Student: Here is the target, ORF060 from Bacilli, possibly a single domain of it: MDTNKLKSKLVYNKIDPSTLLDSLKEKGINISKSSYYKRMRGEVEFSLSEIRSIADILELTPEEIMDIFFN

And the starting antibody Fv, numbered sequentially along each chain: VH: QVQLQQSGPGLVKPSQTLSLTCAISGDSVNSTGSIWNWIRQSPSRGLEWLGRITYYKRRKNDYALSVKSRITINPDTSKNQFSLQLNSVTPEDTAVYYCAREEISYYWAIDIWGQGTLVTVSS VL: DIQMTQSPSSLSASVGDRVTITCRASQTIIKLLAWYQQKPGKAPKLLIYAAKYLQSGVPSRFSGSGSGTDFTLTISSLQPEDFATYYCQQAFDPITFGQGTKVEIK

The predicted pose of the binder on its target:
Amino acid sequence: MDTNKLKSKLVYNKIDPSTLLDSLKEKGINISKSSYYKRMRGEVEFSLSEIRSIADILELTPEEIMDIFFN
Amino acid sequence: QVQLQQSGPGLVKPSQTLSLTCAISGDSVNSTGSIWNWIRQSPSRGLEWLGRITYYKRRKNDYALSVKSRITINPDTSKNQFSLQLNSVTPEDTAVYYCAREEISYYWAIDIWGQGTLVTVSS
Amino acid sequence: DIQMTQSPSSLSASVGDRVTITCRASQTIIKLLAWYQQKPGKAPKLLIYAAKYLQSGVPSRFSGSGSGTDFTLTISSLQPEDFATYYCQQAFDPITFGQGTKVEIK
């Protein structure tokens, strides 16, 4: 995962981590802040469900999805 | 041209295992951008997703909760195929079964479907 | 699970008519919605992906729109080959489909 590209998309959309996690919760995805930072450190992978929901929330293009999550 | 060709028996007895195979041409079963699904269709349930397999860094399987205890999806990279096994079938499993490709370049829409296989579960 | 409800369940129309089919999601979706055409005895065929993008080889009389919970498929001038059943699909987990809309030619 390219963490810097994901952070750049979050900053560009003016979304902090708690806002992202709240939006994921609205989609039925419950991730604690500690679990989120484990994913950002590469200790745990985002699931496909989490990736699809993040891609929808951030309106990512297919190229961005591949560059961020499937490198 | 990507094509999905299905094979397998169209008649299965209750309590036995339904087995189908999907052969892929024009793409690879281990392609990172593709997700390989089994979907079935019946008059009573419409289109119903059963499960998928992906090669995202490593092989992963996801199954619909309604069939999770009975379903297995396996790839065969040497034959460029993937299979469906559904154990302990009942007449409620009678449907047309489709293999299908999800593609990231189409925002995970299903862009290619197999031709379909009618599987009847009957004594 | 996200439930997808299509409207109408069936319709009859003449060649040249404008046809609109709606799909409502039980939860908000921004763009992960697809439309399929299925003719009797055939597999579904992708028409529209990400709510609005036309798949290669699909005639320009087909269009998709919507965001949030309400989505539409429009056929601007119905042709005889458009007699089919149409399905919407959301791509979250689990994948779910609408119940279908049968379009019959008068």
């Amino acid at each position: 995962m390219d963490t810097n590209k994901l952070k750049s998309k979050l900053v560009y959309n003016k979304i902090d981590p708690s806002t992202l996690l709240d939006s994921l919760k609205e989609k039925g995805i419950n991730i604690s802040k500690s679990s989120y930072y484990k994913r950002m450190r590469g200790e745990v992978e985002f699931s496909l469900s989490e990736i699809r929901s993040i891609a929808d929330i951030l309106e990512l293009t297919p190229e961005e999805i591949m560059d961020i999550f499937f490198n | 041209q990507v094509q999905l060709q299905q094979s397998g028996p169209g008649l299965v007895k209750p309590s036995q295992t339904l087995s189908l195979t999907c052969a892929i041409s024009g793409d690879s079963v281990n392609s990172t951008g593709s997700i390989w699904n089994w979907i079935r269709q019946s008059p009573s349930r419409g289109l119903e997703w059963l499960g998928r397999i992906t090669y995202y860094k490593r092989r992963k399987n996801d199954y619909a909760l309604s069939v999770k205890s009975r379903i297995t999806i396996n790839p065969d990279t040497s034959k460029n195929q993937f299979s469906l096994q559904l154990n302990s079938v009942t007449p409620e499993d009678t449907a047309v079964y489709y293999c299908a490709r999800e593609e990231i370049s189409y925002y995970w829409a299903i862009d290619i479907w197999g031709q379909g296989t009618l599987v009847t579960v009957s004594s | 699970d996200i439930q997808m409800t299509q409207s109408p369940s069936s319709l009859s129309a003449s060649v040249g008519d404008r046809v609109t089919i709606t799909c409502r999601a039980s939860q908000t979706i921004i763009k992960l919605l697809a439309w399929y055409q299925q003719k009797p005895g055939k597999a579904p065929k992708l028409l529209i992906y990400a709510a609005k993008y036309l798949q290669s080889g699909v005639p320009s009389r087909f269009s998709g729109s919507g965001s949030g919970t309400d989505f539409t498929l429009t056929i601007s001038s119905l042709q005889p080959e458009d007699f089919a059943t149409y399905y919407c699909q959301q791509a979250f987990d689990p994948i779910t489909f609408g119940q279908g809309t049968k379009v019959e030619i008068k």

Where does it sit?

Tutor: On a mostly helical site, with hydrophobic target residues such as Leu48, Ile65, Met66 and Phe70 alongside the charged Glu45, Arg52 and Asp56. All the structures and binding outcomes we discuss are computed, not measured.

Student: What does the first trial, VH E102Q, do to predicted binding?

Tutor: Decline, and a large one. VH Glu102 forms a salt bridge with target Arg52, and with glutamine no reliable pose emerges. The two side chains are similar in size, so the charge probably matters.

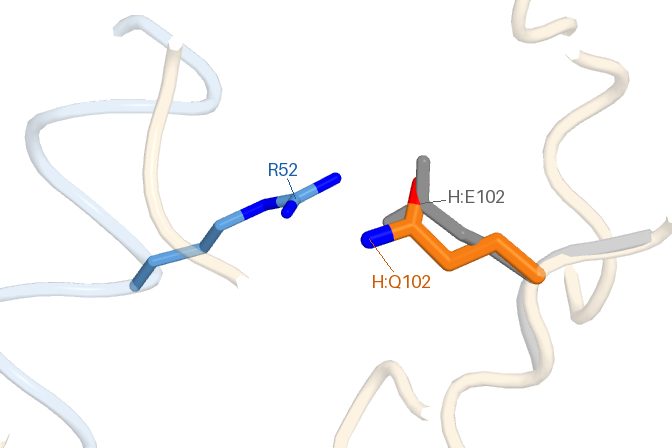
VH E102Q overlaid on the earlier pose near target Arg52, with the old side chain gray, the new one orange and target residues blue. The close-ups each come from a single predicted structure, whose polar contacts are dashed; the text counts only contacts that most of the models share.

Student: Could VH K60E with VH Y107G boost binding?

Tutor: No, predicted binding falls. VH position 60 has no stable contact either way, while glycine removes VH Tyr107's packing against target Thr61 and Pro62. That loss is a plausible cause, but neither substitution is tested alone.

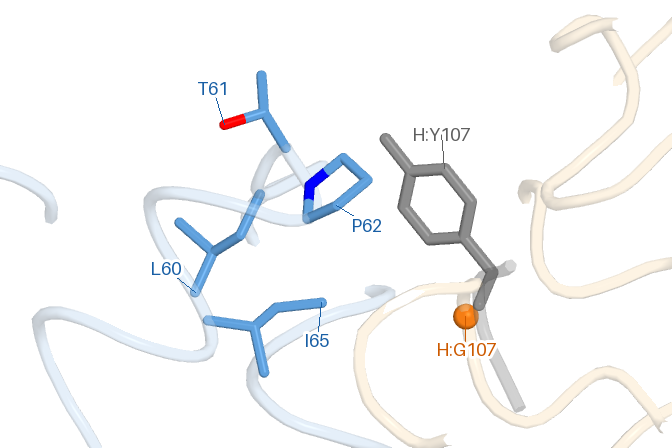
VH Y107G with target Leu60, Thr61, Pro62 and Ile65.

Student: What's the verdict on VL I30M?

Tutor: Unfavourable, with far weaker predicted binding. VL Ile30 rests against target Asp56, Ile57 and Glu59, and its backbone hydrogen-bonds to Asp56. The variant cannot be placed confidently; perhaps branched isoleucine steadies this loop better than flexible methionine.

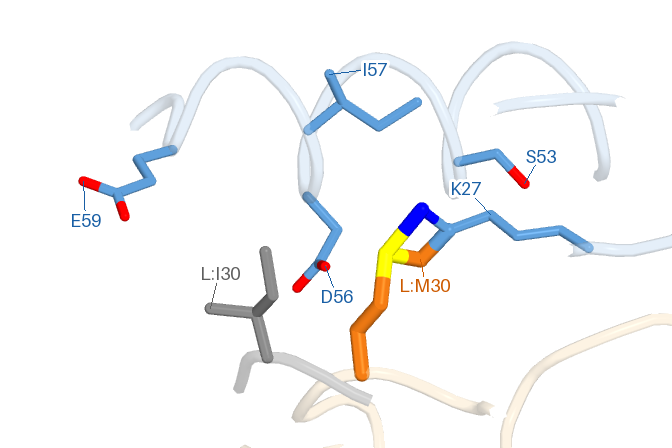
VL I30M with target Asp56, Ile57 and Glu59.

Student: Describe the effect of VH Y56S.

Tutor: Decline, in modelled binding. VH Tyr56 lies against target Ile51 and Phe70 and hydrogen-bonds to the Phe69 backbone. Serine keeps no lasting contact, presumably because it is too short.

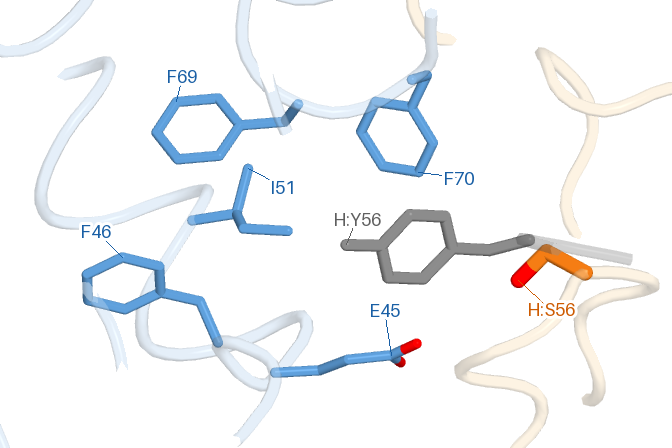
VH Y56S with target Ile51, Phe69 and Phe70.

Student: Could VL D93T strengthen binding?

Tutor: No, binding is expected to drop sharply. VL Asp93 touches and hydrogen-bonds to target Ser49, whereas threonine leaves the pose uncertain. It changes both shape and charge, and either could be responsible.

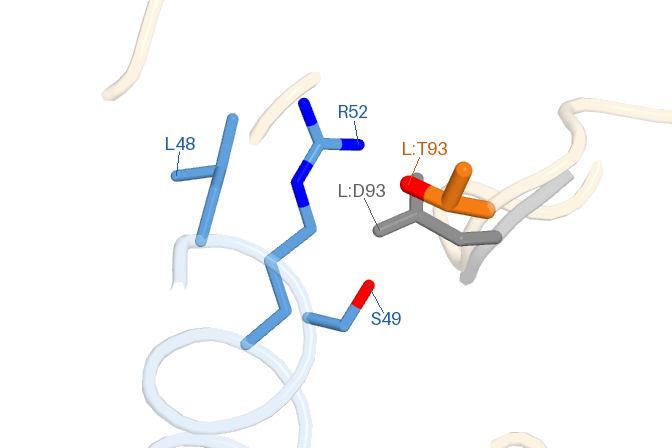
VL D93T overlaid on the earlier pose, with target Leu48, Ser49 and Arg52.

Student: And the verdict on VL L32K?

Tutor: Unfavourable: computed binding is much weaker. VL Leu32 sits against target Arg52 and Asp56. There is no dependable pose with lysine, but repulsion from that arginine may outweigh any attraction to the aspartate.

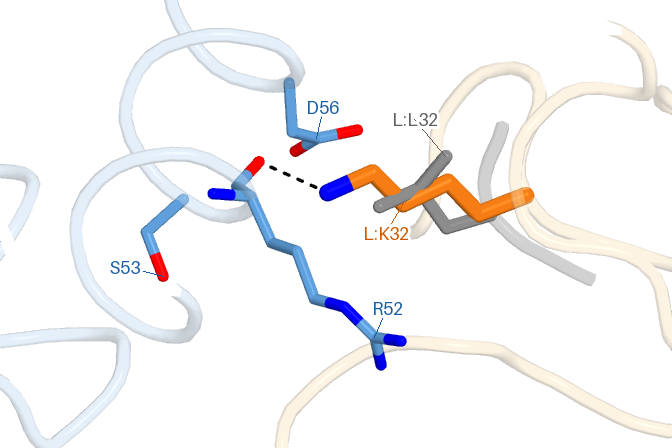
VL L32K with target Arg52, Ser53 and Asp56.

Student: A verdict on VL D93N?

Tutor: Decline, a steep one in the predictions, with no trustworthy pose. Asparagine resembles aspartate and could in principle still hydrogen-bond to target Ser49. Both it and threonine lack the negative charge, which suggests that charge is needed near target Arg52.

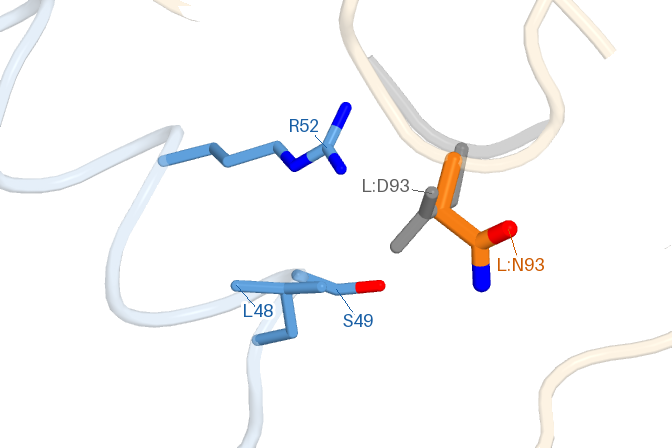
VL D93N overlaid on the earlier pose, with target Leu48, Ser49 and Arg52.

Student: Could VH I104M raise affinity?

Tutor: No, predicted affinity falls greatly. VH Ile104 nestles among target Pro62, Ile65, Met66 and Phe70, and the variant has no convincing pose. Methionine is hydrophobic too, so this patch seems to select for shape.

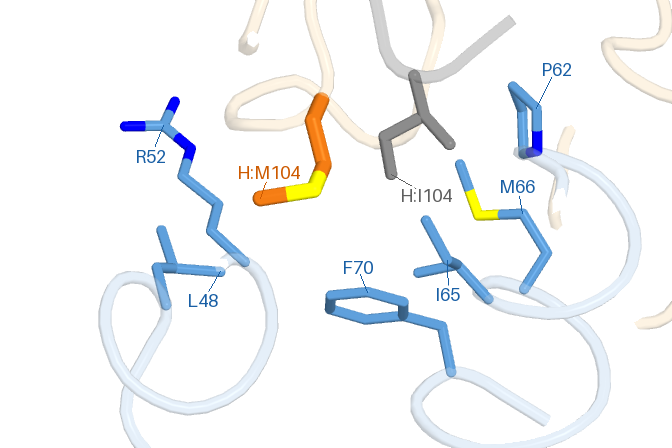
VH I104M with target Pro62, Ile65, Met66 and Phe70.

Student: What's the verdict on VH Y56W?

Tutor: Unfavourable, with far weaker modelled binding and an unresolved pose. Tryptophan lacks tyrosine's hydroxyl and may crowd target Ile51 and Phe70. Taken with serine, this suggests tyrosine has a suitable reach without excess bulk.

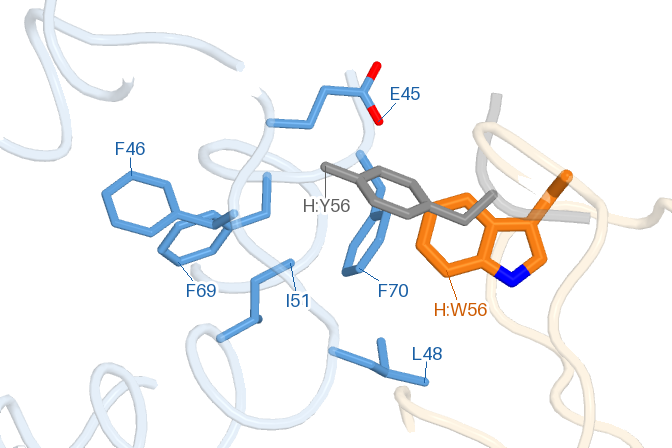
VH Y56W with target Ile51, Phe69 and Phe70.

Student: Sum up VH I35F.

Tutor: Improvement, as predicted. VH Ile35 contacts target Leu48, while phenylalanine also reaches Phe70, probably burying more hydrophobic surface. Salt bridges also appear from VH Arg58 to target Glu45 and from VL Asp93 to target Arg52. This variant replaces the starting design as the template, the design that later trials build on and are compared with.

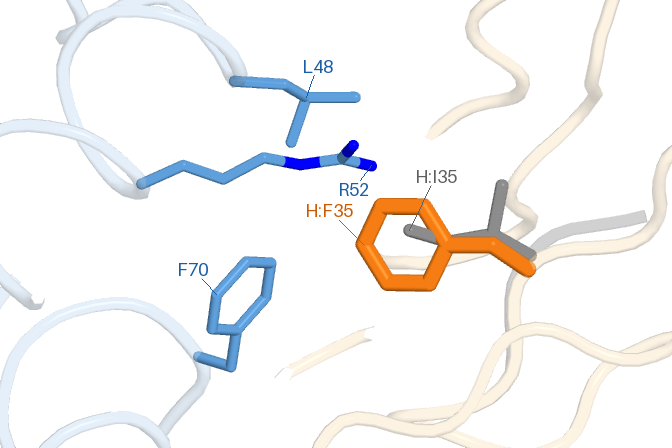
VH I35F with target Leu48, Arg52 and Phe70.

Student: Could VH T32L with VL F92S boost binding?

Tutor: Yes, predicted binding improves, and both enter the template. VH Thr32 only grazes target Met66 and Phe70, whereas leucine packs against both. VL Ser92 gives up phenylalanine's contacts with target Lys27, Ser53 and Asp56 and just brushes Arg52; the bridge to target Glu45 also goes. The hydrophobic gain may outweigh these losses, but the credit cannot be divided.

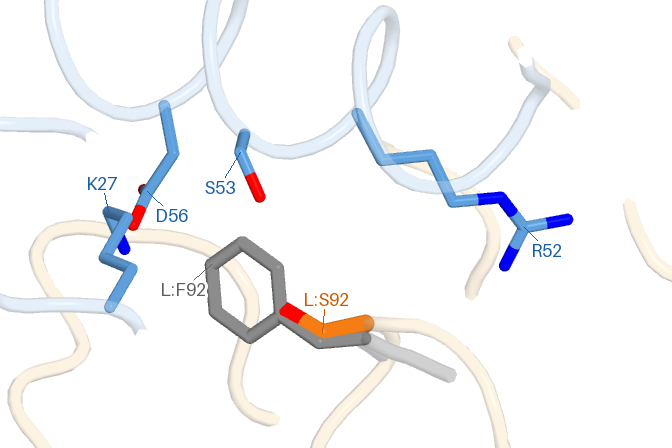
VL F92S with target Lys27, Arg52, Ser53 and Asp56.

Student: Your verdict on VH I104V with VH Y107R?

Tutor: Unfavourable: expected binding is far weaker, and no pose is reliable. Valine shortens the side chain in the hydrophobic patch, while arginine replaces a ring on target Pro62 with a charge. Either could hurt.

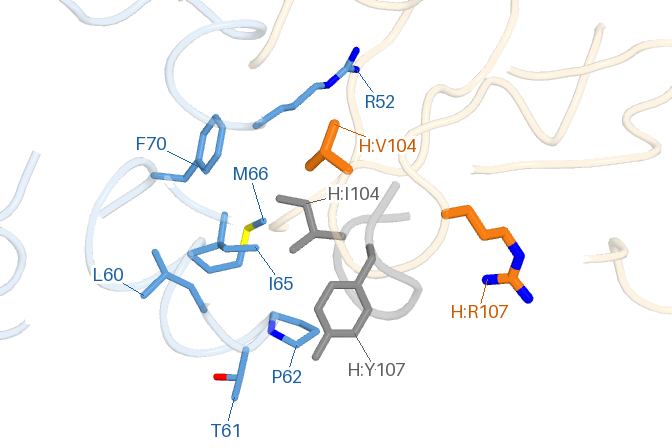
VH I104V and Y107R with target Pro62, Ile65, Met66 and Phe70.

Student: VH T54W?

Tutor: Improvement, in computed binding, so it joins the template. VH Thr54 scarcely reaches target Leu48; tryptophan's broad ring covers both Leu48 and Phe70, which likely explains the gain. VH Phe35 loses its Phe70 contact, VH Arg58 regains its salt bridge, and VH Tyr56 shifts its hydrogen bond to the backbone of target Asn71.

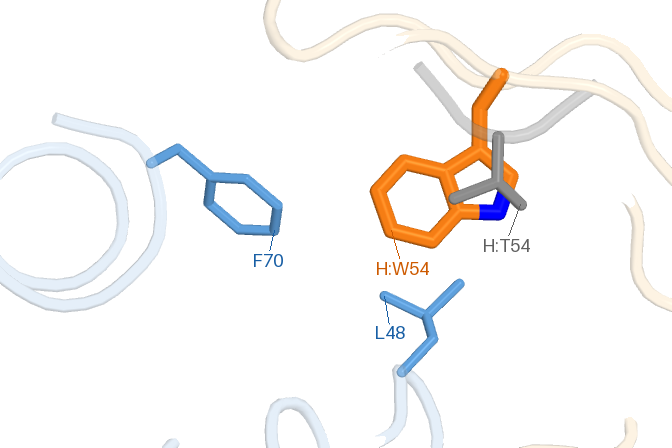
VH T54W with target Leu48 and Phe70.

Student: Could VL A91K tighten binding?

Tutor: No, predicted binding stays about level, and the template keeps alanine. Both residues hydrogen-bond to target Arg52 through their backbone, which may be why the side chain matters little.

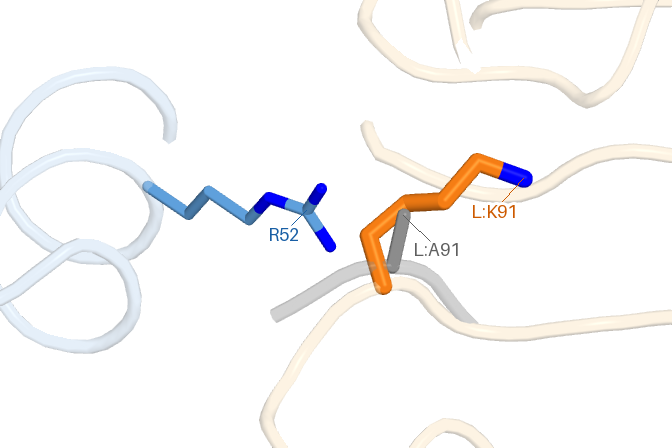
VL A91K with target Arg52.

Student: What's the verdict on VH R52E?

Tutor: Neutral, with modelled binding essentially unchanged. VH Arg52 lies near the like-charged target Arg52, and glutamate turns that into a salt bridge while still touching target Leu48. However, VH Trp54 loses target Phe70 and VL Ala91 loses its hydrogen bond, possibly cancelling the benefit. The template keeps arginine.

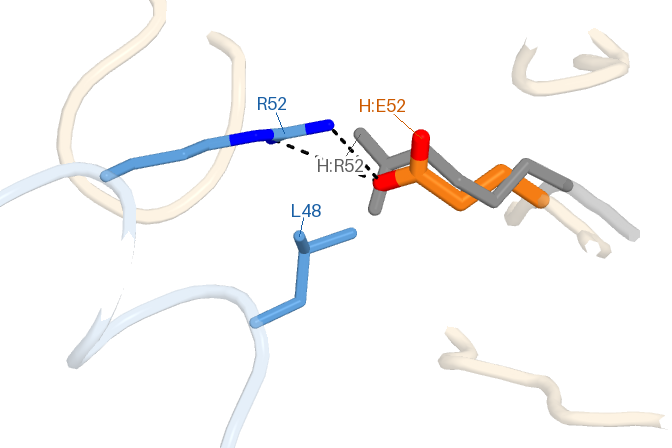
VH R52E with target Leu48 and Arg52.

Student: A verdict on VH L32P with VH R58Y?

Tutor: Decline, by prediction. Proline retains little of leucine's contact with target Met66, and tyrosine trades the salt bridge to target Glu45 for a glancing touch. VH Trp54 and Tyr56 lose contacts too, so the cause may be shared.

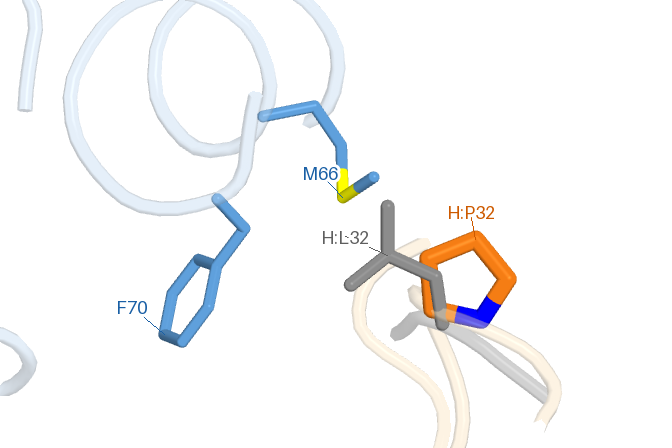
VH L32P with target Met66 and Phe70.

Student: Could VH W54M with VH S105M boost binding?

Tutor: No, it is expected to weaken. VH Met54 keeps target Leu48 but loses Phe70. VH Met105 packs against target Pro62, which serine only skims, but VH Ile104 loses that contact. The new packing apparently fails to compensate, though neither substitution is isolated.

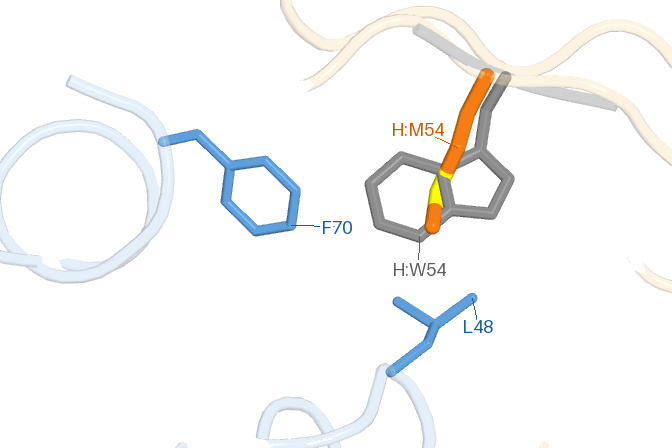
VH W54M with target Leu48 and Phe70.

Student: Which design is best overall?

Tutor: The one carrying VH T32L, I35F and T54W with VL F92S. Its predicted binding is far better than the starting design's, and its interface is confidently modelled: VH: QVQLQQSGPGLVKPSQTLSLTCAISGDSVNSLGSFWNWIRQSPSRGLEWLGRIWYYKRRKNDYALSVKSRITINPDTSKNQFSLQLNSVTPEDTAVYYCAREEISYYWAIDIWGQGTLVTVSS VL: DIQMTQSPSSLSASVGDRVTITCRASQTIIKLLAWYQQKPGKAPKLLIYAAKYLQSGVPSRFSGSGSGTDFTLTISSLQPEDFATYYCQQASDPITFGQGTKVEIK

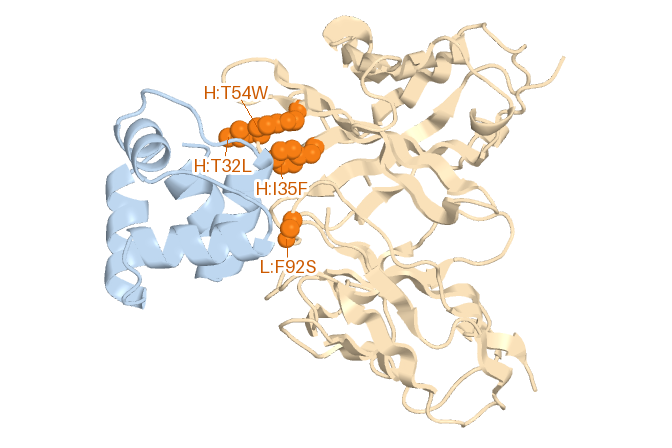
The final complex, with the target pale blue, the binder pale orange and the side chains that differ from the start as orange spheres.

Student: So what does this target want from a binder?

Tutor: The predictions favour large hydrophobic side chains over target Leu48, Met66 and Phe70: VH Phe35 and Trp54, and possibly VH Leu32, which arrives only alongside VL Ser92. They also favour the acidic VH Glu102 and VL Asp93 around target Arg52.

Shape seems to matter at VH Ile104 and Tyr56 on the hydrophobic patch, and at VL Ile30 by target Asp56. VH Tyr107 and the unvaried VH Trp108 add packing, while VH Arg58 and Lys60 pair with target Glu45, though none of these is tested alone.

The predictions argue against neutralising either acid, putting lysine in place of VL Leu32, or assuming that one hydrophobic side chain can stand in for another that already fits closely.